# Antibody Fv against an actinobacterial cupin domain: substitutions at the interface

The site poses a charge problem. It is rich in aspartate and glutamate, which invite basic side chains, but a few lysines and arginines sit among the acids, and tryptophan, valine and small residues lie between them. A binder has to answer the acids without crowding the basic residues, and still find some apolar surface to hold. The target is a cupin domain-containing protein from Actinomycetes, and the binder is an antibody Fv with a heavy chain (HC) and a light chain (LC). Every structure and every outcome described here was computed; none was measured in a laboratory.

Target: MSTALRTASRSFVSSTATDVGLWEAHPGTDVDVESDEVFVVLTGAGSVSFEDGSSIALRPGVLVRLHEGDRTTWAVAERLRKLYIA

Starting design: VH: EVHLVESGGALVKPGGSLKLSCAASGFTFSSYSMSWVRQTPDKRLEWVATIFKNNNATYYPDSVKGQFTISRDNAKNTLYLQMSSLKSEDTAMYYCSIFKKRRFLYWGQGTSVTVSS VL: DVLMTQTPLSLPVSLGDQASISCKSSQSLLLFRHRNYLEWYLQKPGQSPKLLVYKISNLASGVPDRFSGSGSGTDFTLKISRVEAEDLGTYYCFQSASYPLAFGGGTKLEIK

Numbering runs sequentially along each chain as shown. In the starting model, HC R102 (CDR-H3) formed a salt bridge with the target's D32, HC K53 (CDR-H2) paired with D36, and LC K55 (CDR-L2) paired with D19. HC F52 and Y59 (CDR-H2) and LC Y99 (CDR-L3) lay against the target's V33. This design was the first current lead.

1. The first candidate carried two CDR-L1 substitutions, LC L31D and LC R33H. It scored above the current lead and replaced it. R33 had formed salt bridges with the target's D32 and E34 and lain against W23 and W74, but close to the like-charged K82. H33 kept only D32, through a hydrogen bond and packing. Residue 31 made slight contact either way, moving from A4 and L5 to T7. Easing the repulsion from K82 may have helped, though the two changes were not separated.

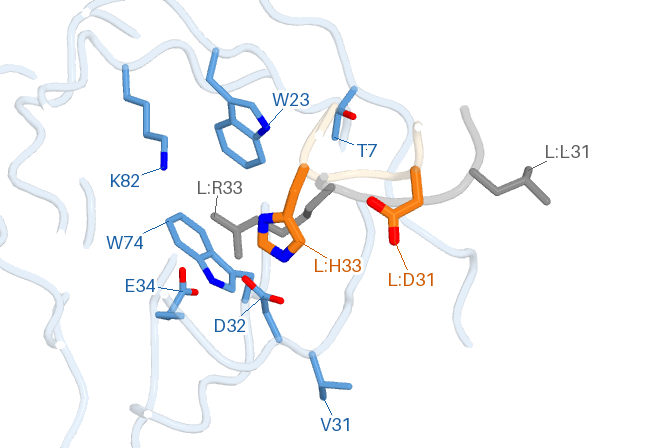
LC L31D and R33H beside the target's T7, W23, V31, D32, E34, W74 and K82, with old side chains in gray, new ones in orange and target residues in blue. Here and below, any dashes link polar atoms that lie close in one sampled model; the discussion ignores those that don't recur across predictions.

2. HC F52Y (CDR-H2) was combined with LC R35D (CDR-L1). The pair was expected to be a weaker binder, and the current lead stayed. Y52 kept the contacts of F52 with the target's E68 and G69 and added V33. R35 had no steady contact, and D35 only grazed T7. The contacts therefore do not show a loss; one possible reason is that D35 turned a positive charge negative near an acidic surface.

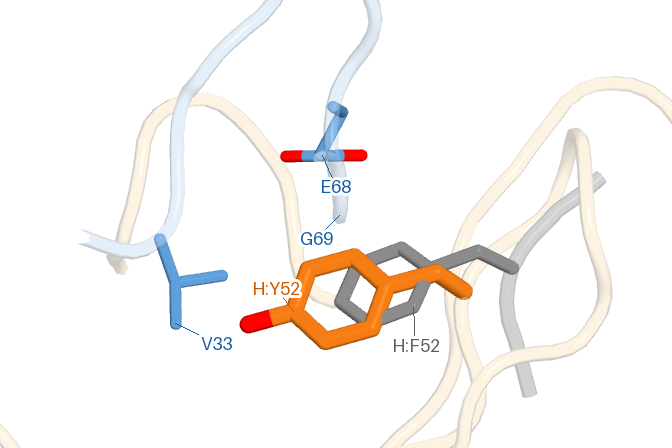
HC F52Y beside the target's V33, E68 and G69.

3. LC L30E, a single substitution in CDR-L1, left the predicted binding about where it was, so the lead was unchanged. L30 had no steady contact, while E30 formed a hydrogen bond to the target's T7 through its backbone. Nearby, LC R35 reached A8 and S9, and HC R102 touched S35. Since the new bond at position 30 did not involve the side chain, the acid itself probably mattered little.

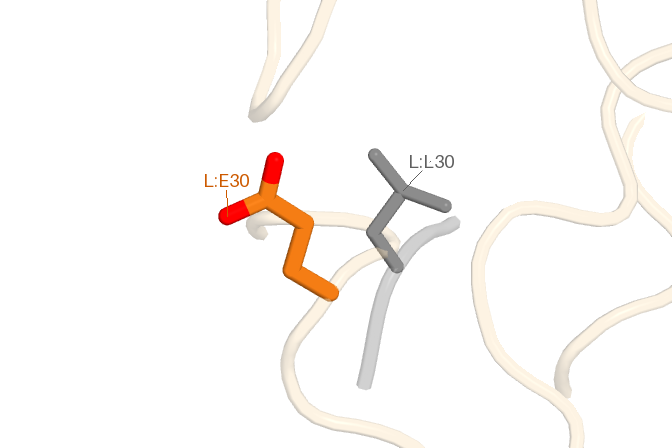
LC L30E, with no target residue close enough to be drawn.

4. LC D31Q and LC F32S, neighbors in CDR-L1, were tried together. The candidate scored level with the current lead and was not carried forward. F32 had lain against the target's L5, T7, W23, D30, D32 and W74; S32 gave that up for a backbone hydrogen bond to T7. Q31 made only light contact with A4, L5 and T7. LC H33 gained hydrogen bonds to W23, through its backbone, and to E34. These polar gains may have offset the lost aromatic packing.

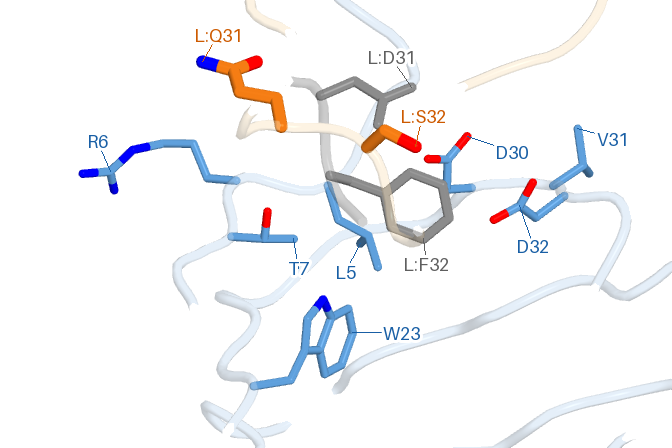
LC D31Q and F32S beside the target's L5, R6, T7, W23, D30, V31 and D32.

5. HC N55D, in CDR-H2, was predicted to make no real difference, and the lead stayed in place. N55 had only brushed the target's D70, and D55 had no steady contact at all. With so little contact to lose, the position probably contributes little.

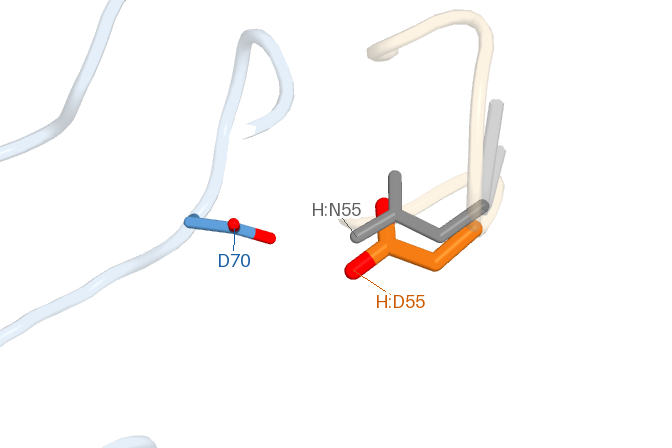
HC N55D beside the target's D70.

6. Two CDR-H2 substitutions, HC F52Y and HC Y59S, were made together. The candidate was neither helped nor hurt overall, and the lead did not change. Y52 again added V33 to its contacts with the target's E68 and G69. S59 lost the packing of Y59 against V33 and R71 but kept a hydrogen bond to R71. The gain at 52 may have compensated for the smaller side chain at 59.

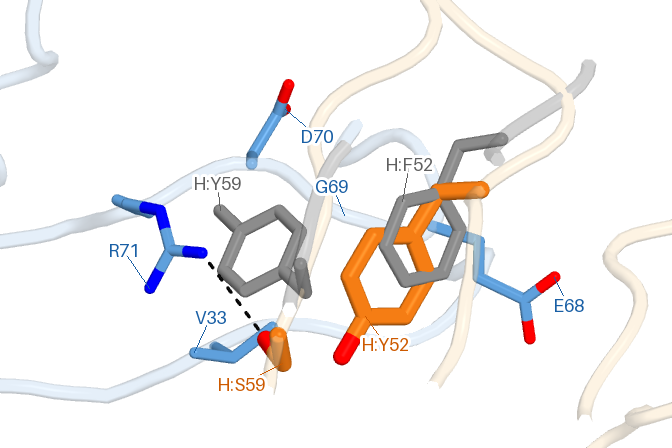
HC F52Y and Y59S beside the target's V33, E68, G69, D70 and R71.

7. HC F52K (CDR-H2) came with HC K100R (CDR-H3). This candidate was predicted to bind more weakly, so the current lead was kept. The binder shifted on the target. K52 lay against E68 and hydrogen-bonded to its backbone, and R100 did the same at A17. In exchange, HC S33 lost its hydrogen bond to E68, and HC Y59 lost its packing against V33 and R71. Those losses may have outweighed the new polar contacts, but neither substitution can be singled out.

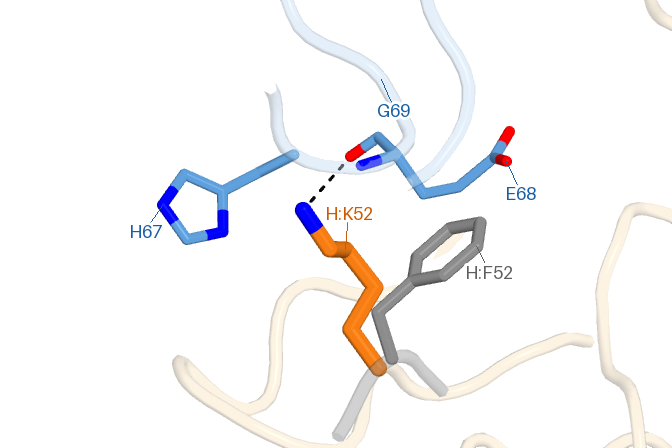
HC F52K beside the target's H67, E68 and G69, with the old binder laid onto the new pose.

8. HC Y59F (CDR-H2) and LC K55E (CDR-L2) were joined in one candidate. Together they were expected to hurt, and the lead stood. F59 still lay against the target's V33 and R71 but lost the hydrogen bond to R71. K55 had formed a salt bridge with D19, and E55 made no steady contact. Placing an acid where a base had met D19 is a likely cost, though the effect of Y59F is mixed in with it.

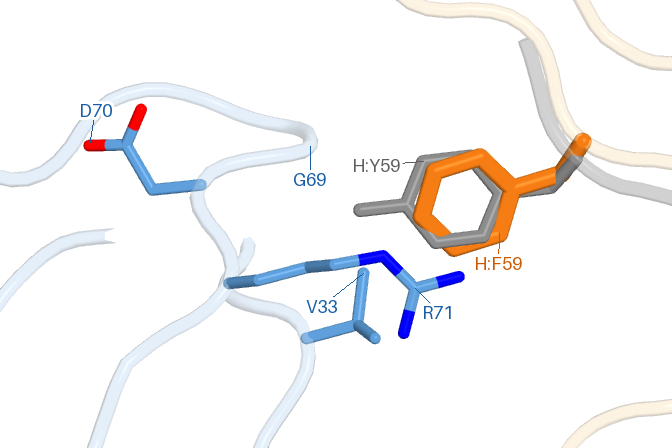
HC Y59F beside the target's V33, G69, D70 and R71.

9. LC Y99S changed CDR-L3 alone. It was predicted to destabilize the complex, and the lead was retained. Y99 had lain against the target's V33; S99 reached nothing steadily. HC K101 also lost its packing against A17, while LC H33 gained contact with D30. Serine is probably too small to replace the tyrosine ring beside V33.

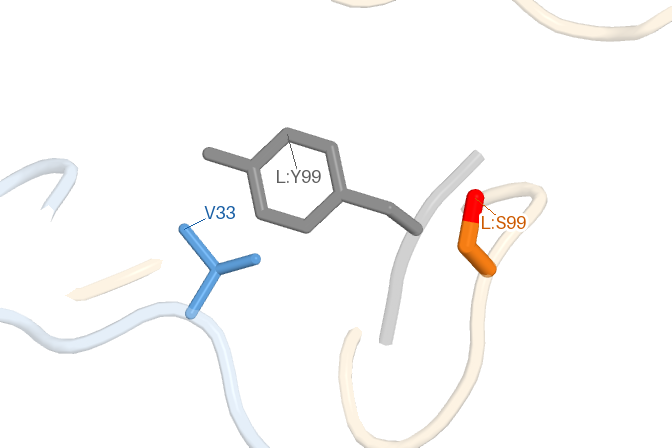
LC Y99S beside the target's V33.

10. LC D31Y (CDR-L1) was paired with LC Y99L (CDR-L3). The candidate scored below the current lead and was dropped. Y31 made only light contact with the target's A4 and L5, and L99 merely grazed V33. LC H34 gained a hydrogen bond to the backbone of V33, and LC R35 reached A8. Losing the aromatic ring at 99 may again have been costly, although D31Y could have contributed.

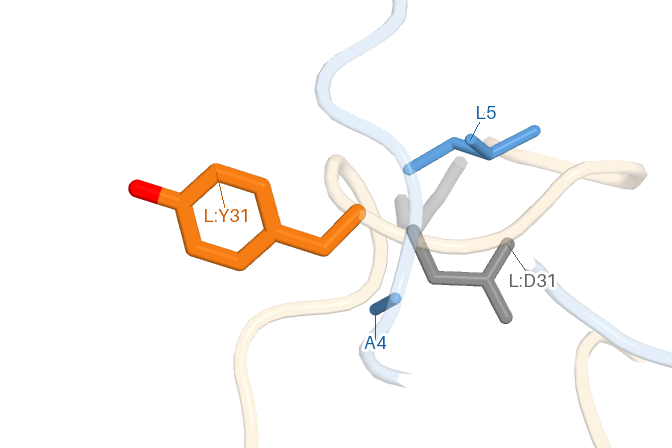
LC D31Y beside the target's A4 and L5.

11. HC S33N (CDR-H1) was combined with LC Y37E (CDR-L1). The pair was expected to be a stronger binder and became the current lead. N33 kept the hydrogen bond to the target's E68 that S33 had made, while LC residue 37 gave up a slight contact with S35. Elsewhere, HC K53 gained a salt bridge with E68, LC L30 bonded backbone to backbone with T7, and LC D31 settled against A4. HC Y59 lost R71, and LC H33 lost its packing against D32. The extra salt bridge is a plausible source of the gain, but credit cannot be divided between the substitutions.

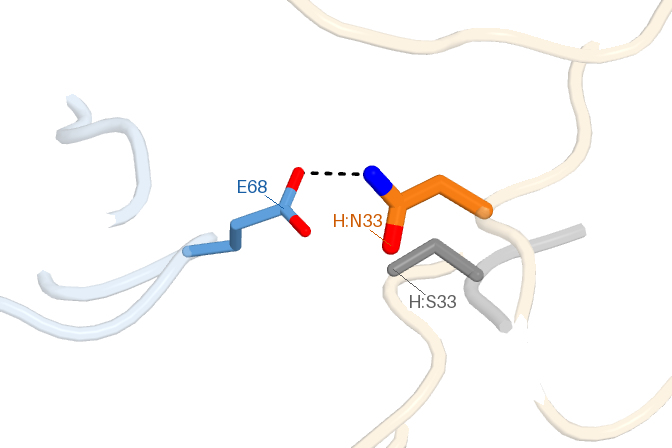
HC S33N beside the target's E68.

12. HC R103N (CDR-H3) and LC H34R (CDR-L1) made up the next candidate. It was predicted to bind far more weakly, and the current lead remained. R103 had only grazed the target's T16, and N103 touched nothing steadily. H34 had hydrogen-bonded to E34, whereas R34 formed salt bridges with both E34 and E37. On paper the contacts improved, so they do not explain the large drop.

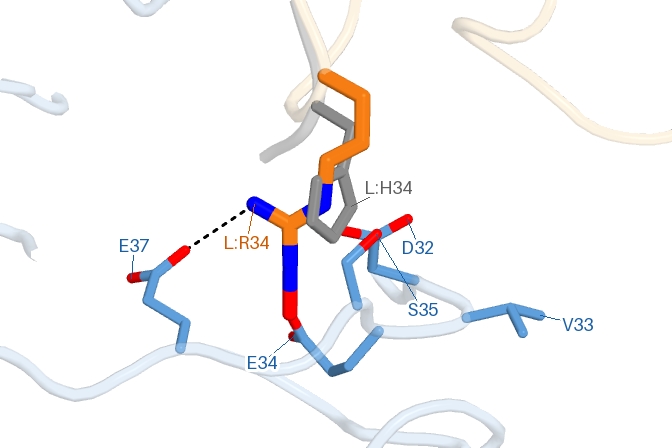
LC H34R beside the target's D32, V33, E34, S35 and E37.

13. HC N54Y, alone in CDR-H2, was expected to hurt, and the lead was left as it was. N54 had no steady contact, while Y54 lay against the target's H67. HC K101 gained a backbone hydrogen bond to E68, and LC H34 gained packing against E34, but LC L30 lost its backbone-to-backbone bond with T7. The contacts give no clear reason for the result.

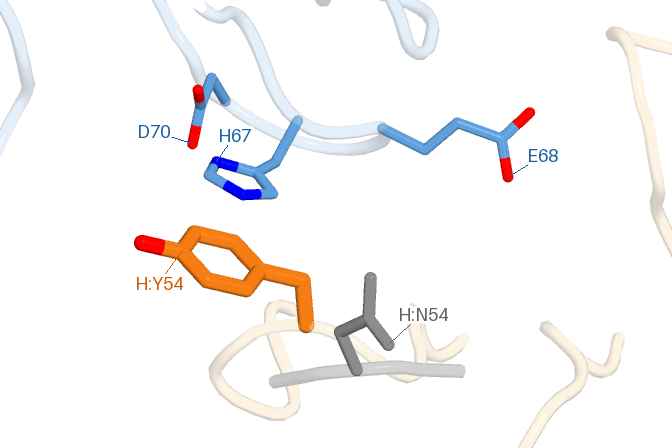
HC N54Y beside the target's H67, E68 and D70.

14. HC Y59N (CDR-H2) was joined by LC L30W (CDR-L1). This candidate was a weaker binder by prediction, and the lead held. Y59 had lain against the target's V33 and hydrogen-bonded to the backbone of G69; N59 bonded to R71 instead. W30 packed against A8, but the backbone bonds of L30 to T7 were gone. HC K53 also lost its salt bridge with E68. That lost charge pair may have contributed, whichever substitution caused it.

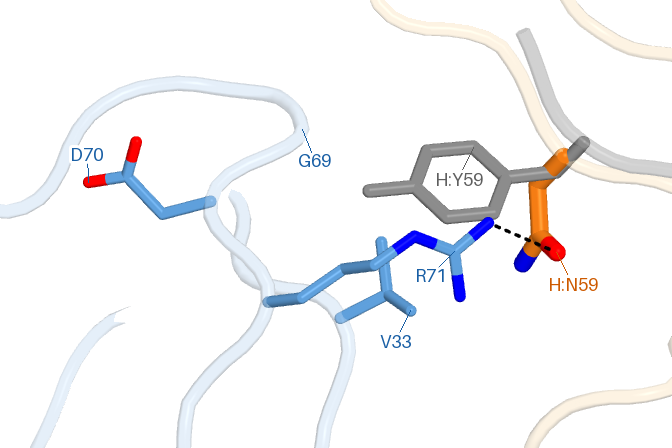
HC Y59N beside the target's V33, G69, D70 and R71.

15. LC A60E, in CDR-L2, was predicted to stabilize the complex and became the current lead. Neither A60 nor E60 made steady contact with the target, and no other contact changed. The contacts offer no explanation for the gain.

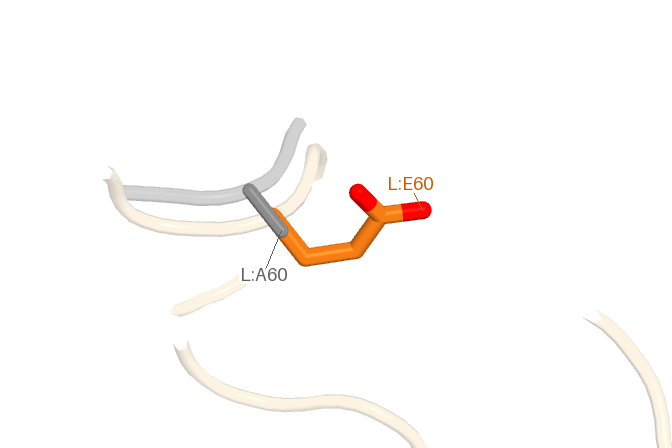
LC A60E, with no target residue close enough to be drawn.

16. LC D31Q and LC R35V, both in CDR-L1, were introduced together. The candidate was predicted to bind more tightly and took over as the current lead. Q31 kept the packing of D31 against the target's A4. R35 had hydrogen-bonded to T7 and S9 and lain against T7 and A8; V35 rested on W23 instead. HC R102 regained a salt bridge with D32, LC F32 touched D30, and LC H34 touched S35. An apolar side chain suits W23, which may be part of the gain.

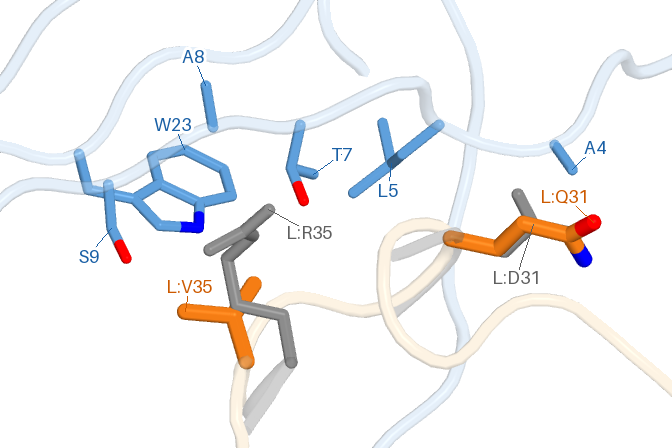
LC D31Q and R35V beside the target's A4, L5, T7, A8, S9 and W23.

17. LC L30F (CDR-L1) was tried with LC Y99S (CDR-L3). The candidate scored far below the current lead, which was kept. F30 preserved the backbone bonds to the target's T7, and LC F32 added another. S99 again lost the contact with V33. That loss probably accounts for part of the drop, since Y99S was also unfavorable alone, but the share due to L30F is unknown.

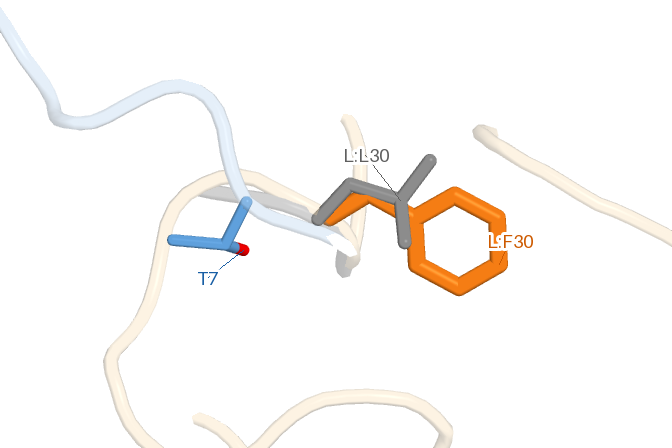
LC L30F beside the target's T7.

The best design overall was the candidate from trial 16. It carries HC S33N and LC L31Q, R33H, R35V, Y37E and A60E, and it was predicted to bind far more tightly than the starting design.

Best design: VH: EVHLVESGGALVKPGGSLKLSCAASGFTFSSYNMSWVRQTPDKRLEWVATIFKNNNATYYPDSVKGQFTISRDNAKNTLYLQMSSLKSEDTAMYYCSIFKKRRFLYWGQGTSVTVSS VL: DVLMTQTPLSLPVSLGDQASISCKSSQSLLQFHHVNELEWYLQKPGQSPKLLVYKISNLESGVPDRFSGSGSGTDFTLKISRVEAEDLGTYYCFQSASYPLAFGGGTKLEIK

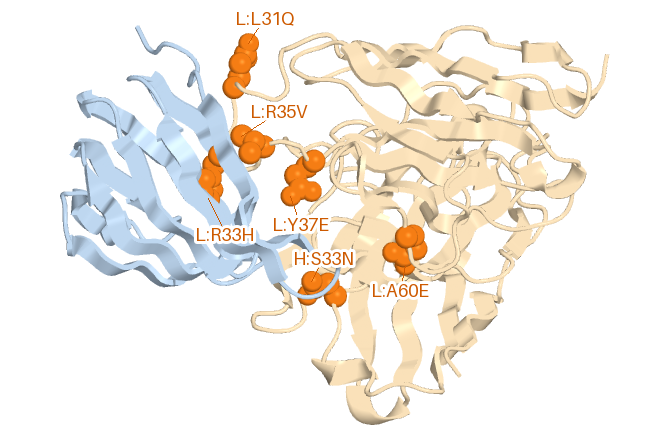
The whole complex of the best design, with the target in pale blue, the binder in pale orange and the side chains that differ from the start as orange spheres.

For this target, the predictions favor basic side chains placed opposite particular acids, with aromatic packing beside V33. HC K53 meets D36 and E68, HC R102 meets D32, and LC K55 meets D19. The first two were never varied, and LC K55E lost only in a pair. More positive charge is not automatically better: LC R33H and R35V appeared in winning pairs, and H34R in a pair that fell far behind.

The clearest lesson is to keep tyrosine at LC 99, where serine was unfavorable alone and both serine and leucine came in losing pairs. HC 52 tolerated phenylalanine or tyrosine, while lysine appeared only in a losing pair. Tyrosine is the safer choice at HC 59, although serine there held level alongside F52Y. A small polar residue at HC 33 can reach E68, and LC 35 seems suited to an apolar side chain near W23. LC 30 works mainly through its backbone, so a bulky ring there has little support. HC N54Y is best avoided, and LC A60E is worth keeping even though its benefit remains unexplained.